How do you grip a surface that mixes greasy side chains, exposed backbone and positive charge? That was the problem posed by this site on the nif-specific ferredoxin III of Vulcanococcus limneticus. Aromatic rings lay along its strands and loops, a cysteine-bearing loop offered both nonpolar surface and peptide groups, and arginines stood nearby. Every effect on binding that I describe, like every structure, was computed, and none was measured at the bench.

The target had this sequence: MTLMTTQALTALTFGGNSWTPQFVQSIDQSLCIGCGRCFKSCGRSVLMLRCLDEEGQLIASDDEEDEEYERKVMTIAAQQHCIGCQSCLRACPKNCLSHAPLSL

The starting design, a 70-residue minibinder, had this one: SGERRYLAMIYAVHVFRNYAPDDEEFMDLIKKPITKDVLKKVKTLLEKKLDTNDPDVKGNISFIDELLNS

In silico complex, binder last:
């Protein structure tokens, strides 16, 4: 059985067991402390550290060097590079990351 | 064919996670673009570090072999 990205609800392992691959889906920015451990653990360019302003809004990446920011948070920049290893989940000290099946 | 390579890696991640989730050699490989050379190295790690009697491991190796021969 082949995993189909458009409608896959479950997949079978080569040994015939049901399994649903889990990929990074979201980051709770209110819990994130901007430490970067998940980014260093990932390595596939899925995540990107961004800046938040005083109102909690992301500052445009082009403006981050020139604008004042309140704090940094991790964001998902390229979910399509994720292969479901969950190293980011294990690395996060604040448990900010959630994983889910690929959905369309 | 790129989609099948991606799938082979997802399966490899699944089995490695069950056996040796923090294996540095494997984790370094999965950070690279998924070329045939990387797949060959993943196959070698599956054979060297995991139980090749496990159908999940054996099947993953066979799937990679199909990709390398196509």
């Amino acid at each position: 059985m082949t995993l189909m990205t458009t409608q896959a609800l479950t997949a079978l392992t080569f040994g015939g067991n049901s399994w649903t691959p889990q990929f990074v889906q979201s980051i709770d920015q209110s819990l994130c402390i901007g430490c970067g451990r998940c980014f260093k653990s990932c390595g596939r360019s899925v995540l990107m550290l961004r800046c938040l302003d005083e109102e909690g809004q992301l500052i445009a990446s082009d403006d981050e060097e020139d604008e004042e920011y309140e704090r940094k948070v991790m964001t998902i920049a390229a979910q399509q590079h994720c292969i479901g290893c969950q190293s980011c989940l294990r690395a996060c000290p604040k448990n900010c990351l959630s994983h889910a099946p690929l959905s369309l | 064919s790129g989609e099948r390579r991606y799938l082979a890696m997802i399966y490899a991640v699944h089995v490695f996670r069950n056996y040796a989730p923090d294996d540095e050699e494997f984790m370094d490989l999965i950070k690279k673009p998924i070329t045939k050379d990387v797949l060959k190295k993943v196959k070698t790690l599956l054979e060297k570090k995991l139980d090749t009697n496990d159908p999940d491991v054996k099947g993953n190796i066979s799937f990679i072999d199909e990709l390398l021969n196509s």

The binder's first helix lay across target W19 and I83, its second reached target C85 and R44, and its fourth covered target T13 to G15. Each trial made a change to the best design so far, which I'll call the incumbent.

Trial 1 was R17Q, and versus the incumbent, this variant was predicted to be a far weaker binder. Binder R17, in the first helix, had sat close to target R90, positive against positive. Glutamine removed that like charge, yet the model could no longer place the binder with confidence. The starting contacts didn't explain the loss.

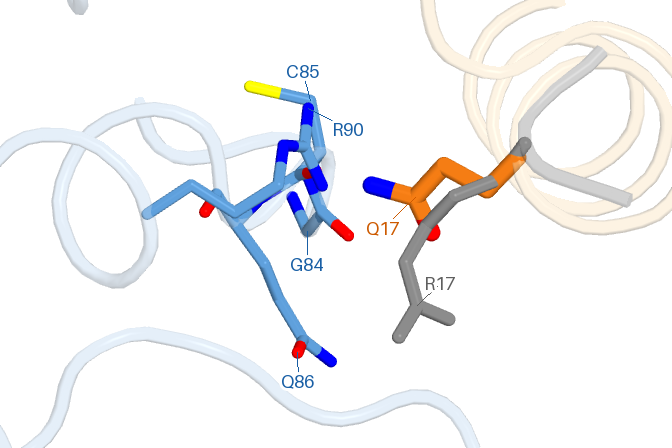
R17Q, overlaid on the earlier pose near target C85 and R90, with the old side chain gray, the new one orange and target residues blue. In every panel, a dashed line is a polar contact in that particular model; the text counts only contacts that most of the models share.

Trial 2 was I10W, which by the model's reckoning made a much weaker binder than the incumbent. Binder I10, also in the first helix, had nestled against target W19, P21 and F23. With tryptophan, no reliable pose emerged. I suspect that a large, rigid indole was the wrong shape for a space that suited isoleucine.

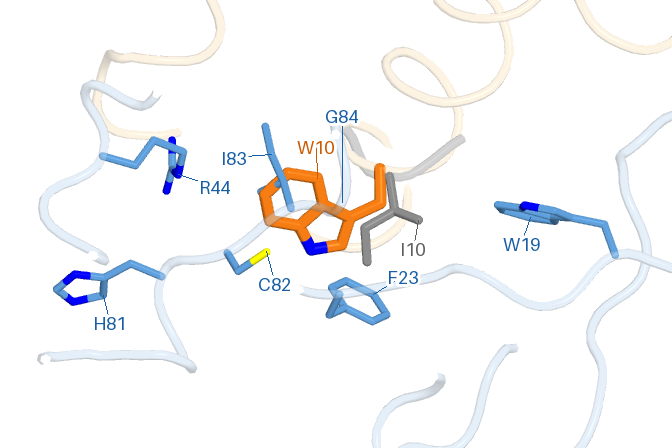
I10W, overlaid on the earlier pose among target W19, F23 and I83.

Trial 3 was K31E, and if I had to sum up the prediction in a word, it'd be worse, by a wide margin. Binder K31, in the second helix, had rested on target G43, and the glutamate variant had no dependable placement. With target K40 and R44 nearby, a negative charge might have looked attractive, and the old contact gave no clear reason for the drop.

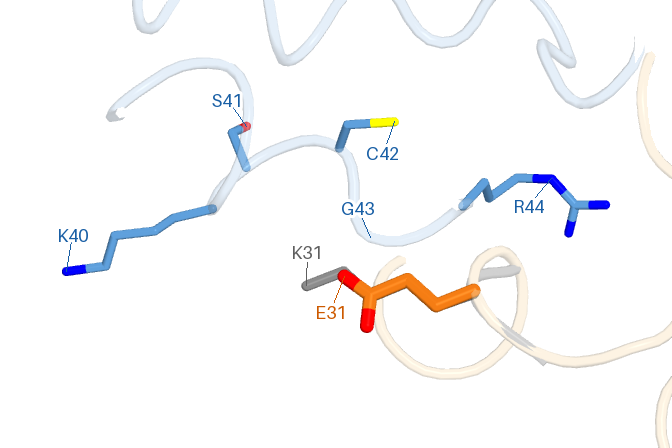
K31E, overlaid on the earlier pose beside target K40, G43 and R44.

Trial 4 was M27L, and against the incumbent the model suggested a roughly equal binder. In the second helix, binder M27 had leaned on target C85. The shorter, branched leucine only grazed target S87 and R90, while binder I34 picked up contact with target R44. Perhaps the gain offset the loss. The incumbent stayed.

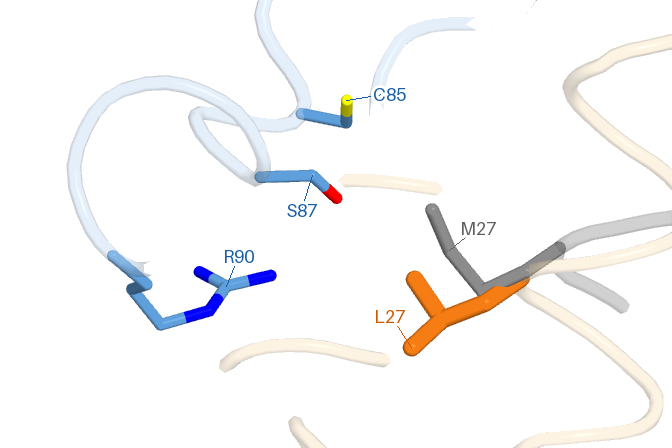
M27L near target C85, S87 and R90.

Trial 5 was N60I, which the model reckoned about as good a binder as the incumbent. Binder N60, in the fourth helix, lay against target F14, and isoleucine did the same. A greasier neighbor for that ring brought no evident benefit, so asparagine was kept.

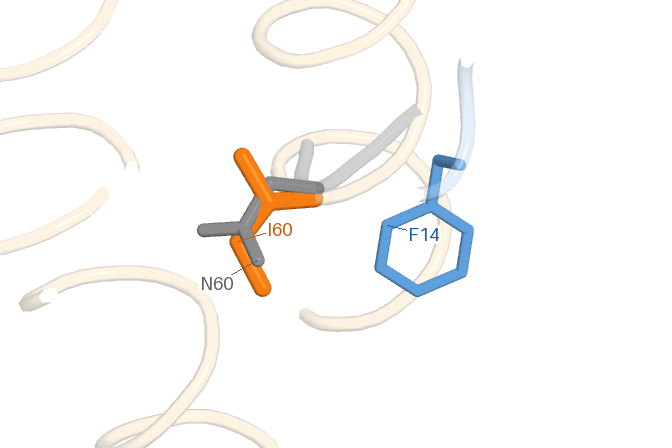
N60I beside target F14.

Trial 6 was Y11K, and in a word, the prediction was better. In the first helix, binder Y11 had hydrogen-bonded to the backbone of target L12 while lying against target F14 and W19. Lysine preserved all of this. Its methylenes can lie along aromatic rings while its amine reaches a carbonyl, so the job apparently needed no ring of its own.

Elsewhere, binder K31 gained a hydrogen bond to the backbone of target S41, and binder D56 gained one to target N17. The benefit may have come from this resettling of the interface. Y11K was carried forward.

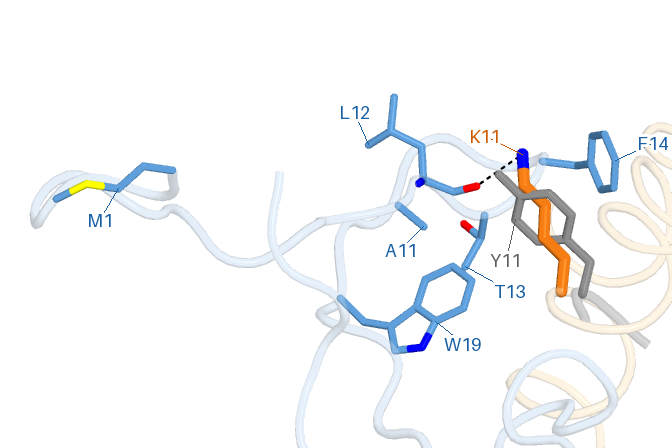
Y11K with target L12, F14 and W19.

Trial 7 was K32G, and next to the new incumbent, it was expected to bind far more weakly. Binder K32, in the loop after the second helix, had hydrogen-bonded to target R44 through its own backbone. Glycine has those same backbone atoms, yet the pose became uncertain. Possibly the lysine helped hold the loop in a shape that presented them.

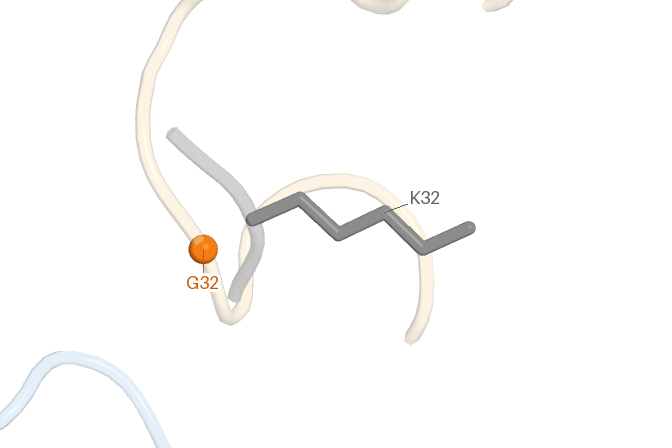
K32G, overlaid on the earlier pose, with no target residue close enough to draw.

Trial 8 was D56H, by the model's estimate a much poorer binder than the incumbent. Binder D56, in the fourth helix, had hydrogen-bonded to target T13, N17 and the backbone of G15, while also fitting against T13. Histidine left the model without a trustworthy complex. A compact carboxylate can accept hydrogen bonds from several directions, and an imidazole probably couldn't reproduce that geometry.

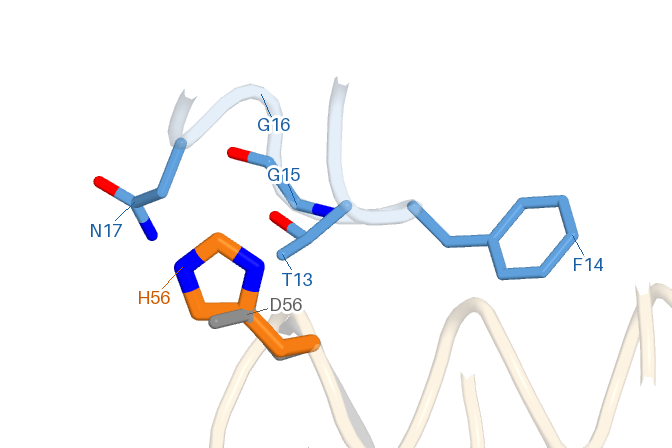
D56H, overlaid on the earlier pose near target T13, G15 and N17.

Trial 9 was K32D, and my short summary of the prediction would be much worse. Again, the loop's backbone bond to target R44 gave way to an unresolved pose. Aspartate and glycine both lack lysine's length and positive charge, and both favor different backbone shapes. Any of these could have mattered, and the contacts didn't distinguish among them.

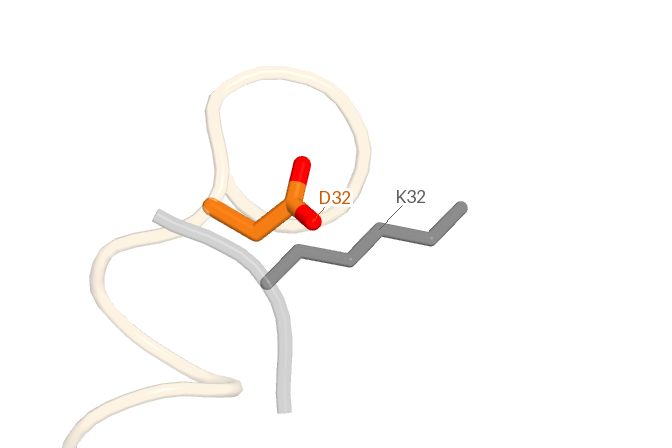
K32D, overlaid on the earlier pose, with no target residue within drawing range.

Trial 10 returned to R17Q, and versus the incumbent, the variant was predicted to be the stronger binder. Where binder R17 had faced the like charge of target R90, glutamine now touched target C85 and hydrogen-bonded to its backbone. Binder K31 lost its bond to target S41.

Trading repulsion for a hydrogen bond makes chemical sense, but remember that this same change had fared very badly in trial 1. The only difference in sequence was Y11K. My inference is that glutamine could pay off once K11 had settled the binder in place. R17Q joined Y11K in the incumbent.

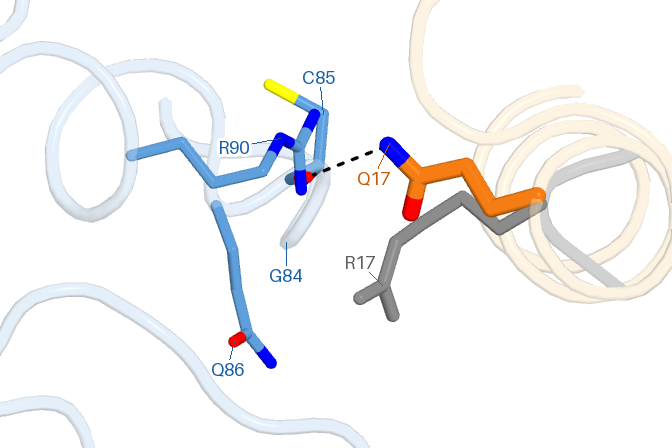
R17Q near target G84, C85 and R90.

Trial 11 was F63L, which the model judged a far weaker binder than the incumbent. Binder F63, in the fourth helix, had pressed against target F14, and with leucine no convincing pose was found. Leucine is hydrophobic too, so the ring's size or flat face probably mattered, whether for meeting the target or for supporting the binder's fold.

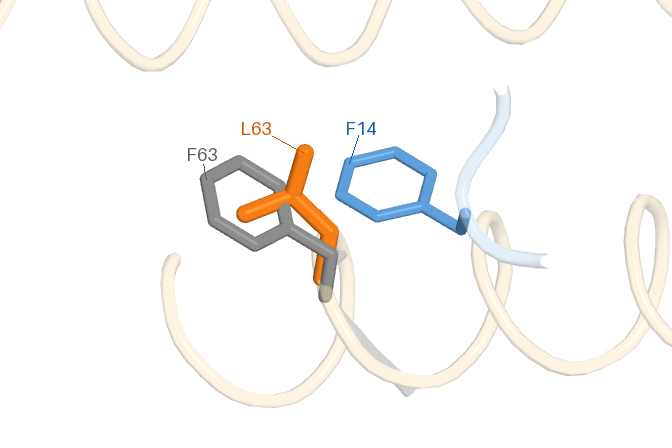
F63L, overlaid on the earlier pose beside target F14.

Trial 12 was D22N, and my word for the computed outcome would be neutral. Binder D22, in the loop after the first helix, had formed a salt bridge with target R90. Asparagine merely brushed that arginine, and the backbone of binder P21 lost its hydrogen bond to it as well. These contacts seemed to contribute little, as is common for polar pairs that compete with water. The incumbent kept D22.

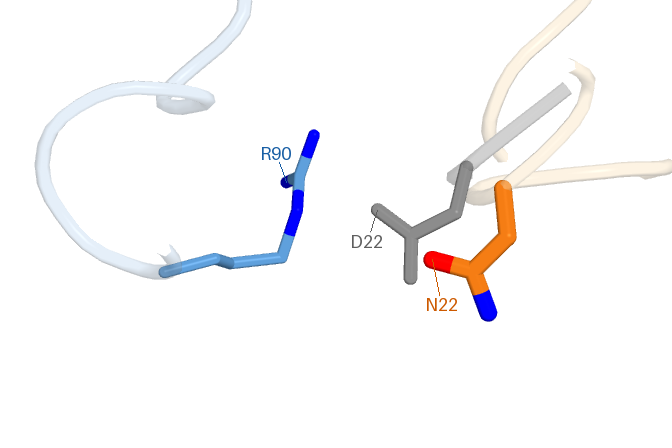
D22N beside target R90.

Trial 13 was P55R, and compared with the incumbent, its predicted binding was far weaker. Binder P55, in the fourth helix, had only skimmed target F14 and G15, yet the arginine variant couldn't be positioned with any certainty. So light a contact hardly explained that. Proline's rigid ring may instead have helped to set up the neighboring binder D56.

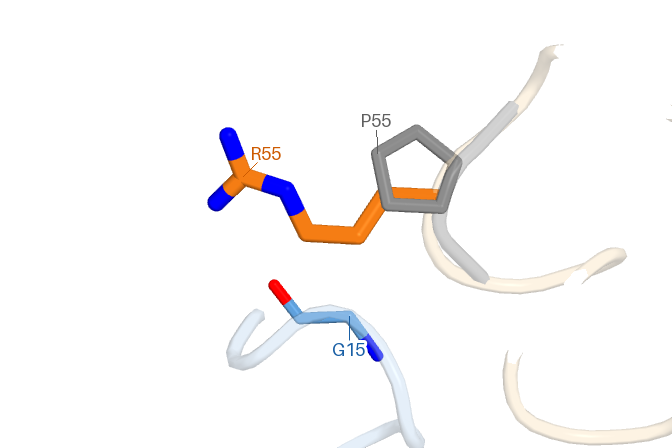
P55R, overlaid on the earlier pose near target G15.

Trial 14 was D56Y, by the model's reckoning a much weaker binder than the incumbent. The aspartate's network with target T13, G15 and N17 was again at stake, and again no credible pose resulted. Tyrosine, like histidine, put a bulky ring in place of a small anion. Being able to hydrogen-bond was apparently not enough here.

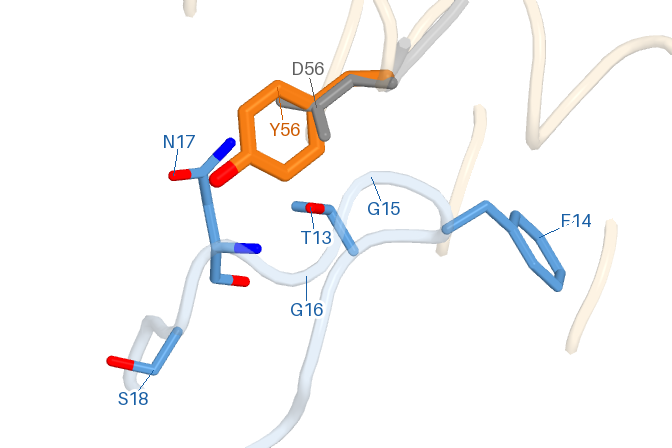
D56Y, overlaid on the earlier pose near target T13, G15 and N17.

Trial 15 was Q17P, and I'd sum up the prediction as far worse. Binder Q17 had touched target C85 and bonded to its backbone, whereas the proline variant had no well-defined placement. Proline has no amide side chain to offer, and it probably also disturbed the first helix, which carried so much of the interface.

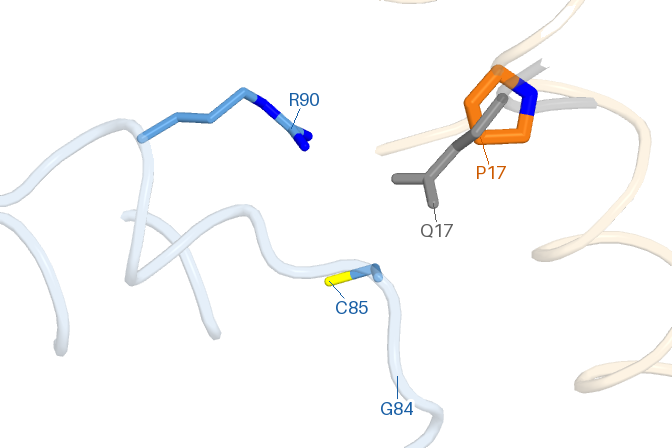
Q17P, overlaid on the earlier pose near target G84, C85 and R90.

Trial 16 was Y6Q, and versus the incumbent, the model made this the stronger binder. Early in the first helix, binder Y6 had hydrogen-bonded to the backbone of target C82 and leaned on target I83. Glutamine gave up the packing but bonded to the backbone of both Q80 and C82. An amide can donate and accept at once, which plausibly suited this exposed main chain.

There were losses elsewhere. Binder Q17 no longer packed against target C85, and binder P21 and D22 let go of target R90, consistent with those R90 contacts being dispensable. Y6Q was carried forward.

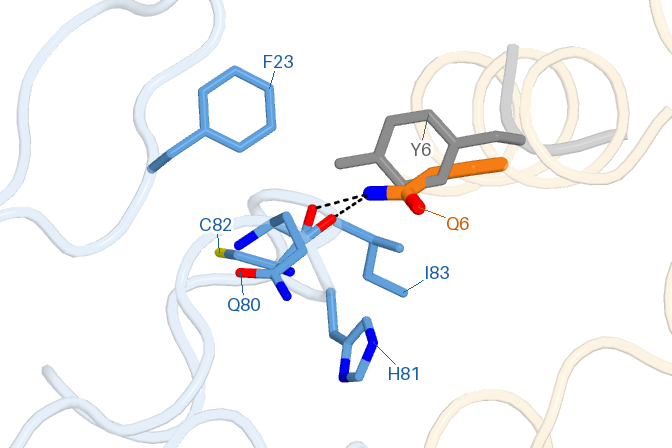
Y6Q with target Q80, C82 and I83.

Trial 17 was P55L, which the model rated a far weaker binder than the incumbent. Leucine skimmed target F14 and G15 just as proline had, and binder Q17 even gained a hydrogen bond to the backbone of target G84. The contacts didn't account for this outcome. With both arginine and leucine faring badly, a role for proline in shaping the binder remained my best guess.

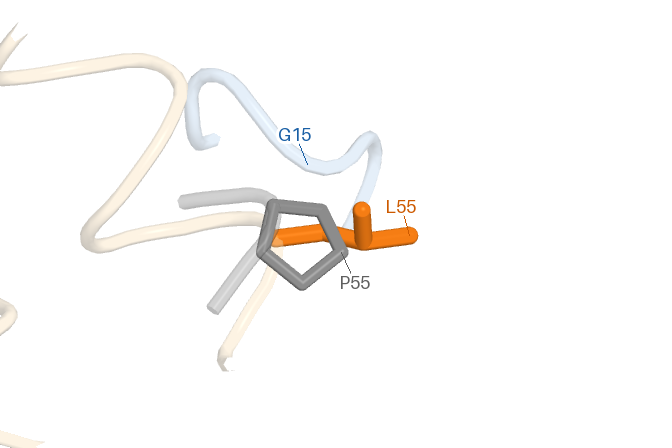
P55L near target G15.

Trial 18 was I10L, and in a word, the prediction was worse. In the incumbent, binder I10 touched target W19, F23, I83 and L104. Leucine kept F23 and found target P21, but lost the rest, and binder Q6 lost its bonds to the backbone of target Q80 and C82.

Binder K11 did gain contact with target L12, binder K31 with target G43, and binder D22 regained its salt bridge to target R90, evidently without making up the difference. Moving a single branch point seemed enough to shift the helix. Isoleucine stayed.

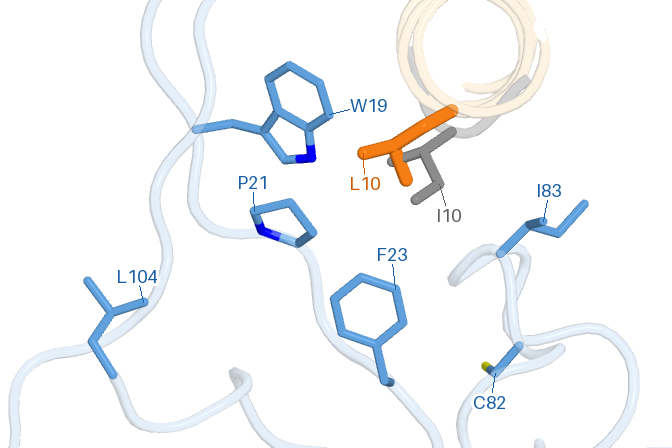
I10L among target W19, P21, F23, I83 and L104.

The best design overall was therefore Y6Q+Y11K+R17Q. It was predicted to bind far better than the starting design, and the model was confident in its interface.

Its sequence was: SGERRQLAMIKAVHVFQNYAPDDEEFMDLIKKPITKDVLKKVKTLLEKKLDTNDPDVKGNISFIDELLNS

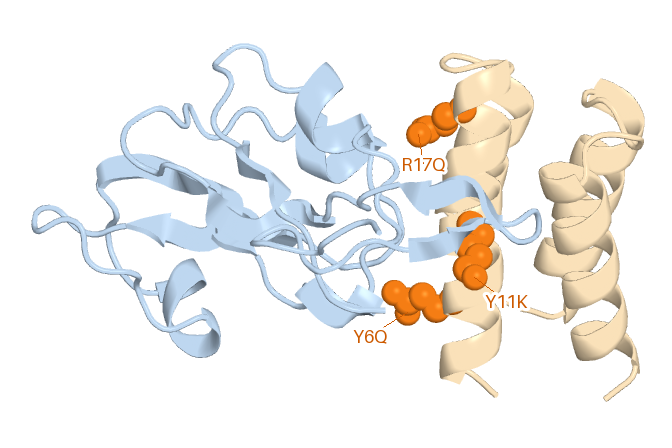
The whole final complex, with the target pale blue, the binder pale orange and the side chains that differ from the start as orange spheres.

So what did this target want? The predictions favored a first helix with a snug hydrophobic center and slender polar side chains reaching for target backbone. That meant isoleucine at binder position 10, against target W19, F23, I83 and L104. Around it went glutamine at 6 for the backbone of target Q80 and C82, lysine at 11 for target L12, F14 and W19, and, with that lysine present, glutamine at 17 for target C85. Binder M9, V13, H14 and I30 supplied further modelled packing, though none was varied.

Beyond that helix, the predictions favored a small carboxylate at binder 56 for target T13, G15 and N17, proline just before it, an aromatic ring at 63 against target F14, and lysines at 31 and 32. Binder positions 22, 27 and 60 each tolerated the substitution tried. What the model advised against was tryptophan or even leucine at 10, proline at 17, acids at 31 or 32, glycine at 32, arginine or leucine at 55, bulky rings at 56, and leucine at 63.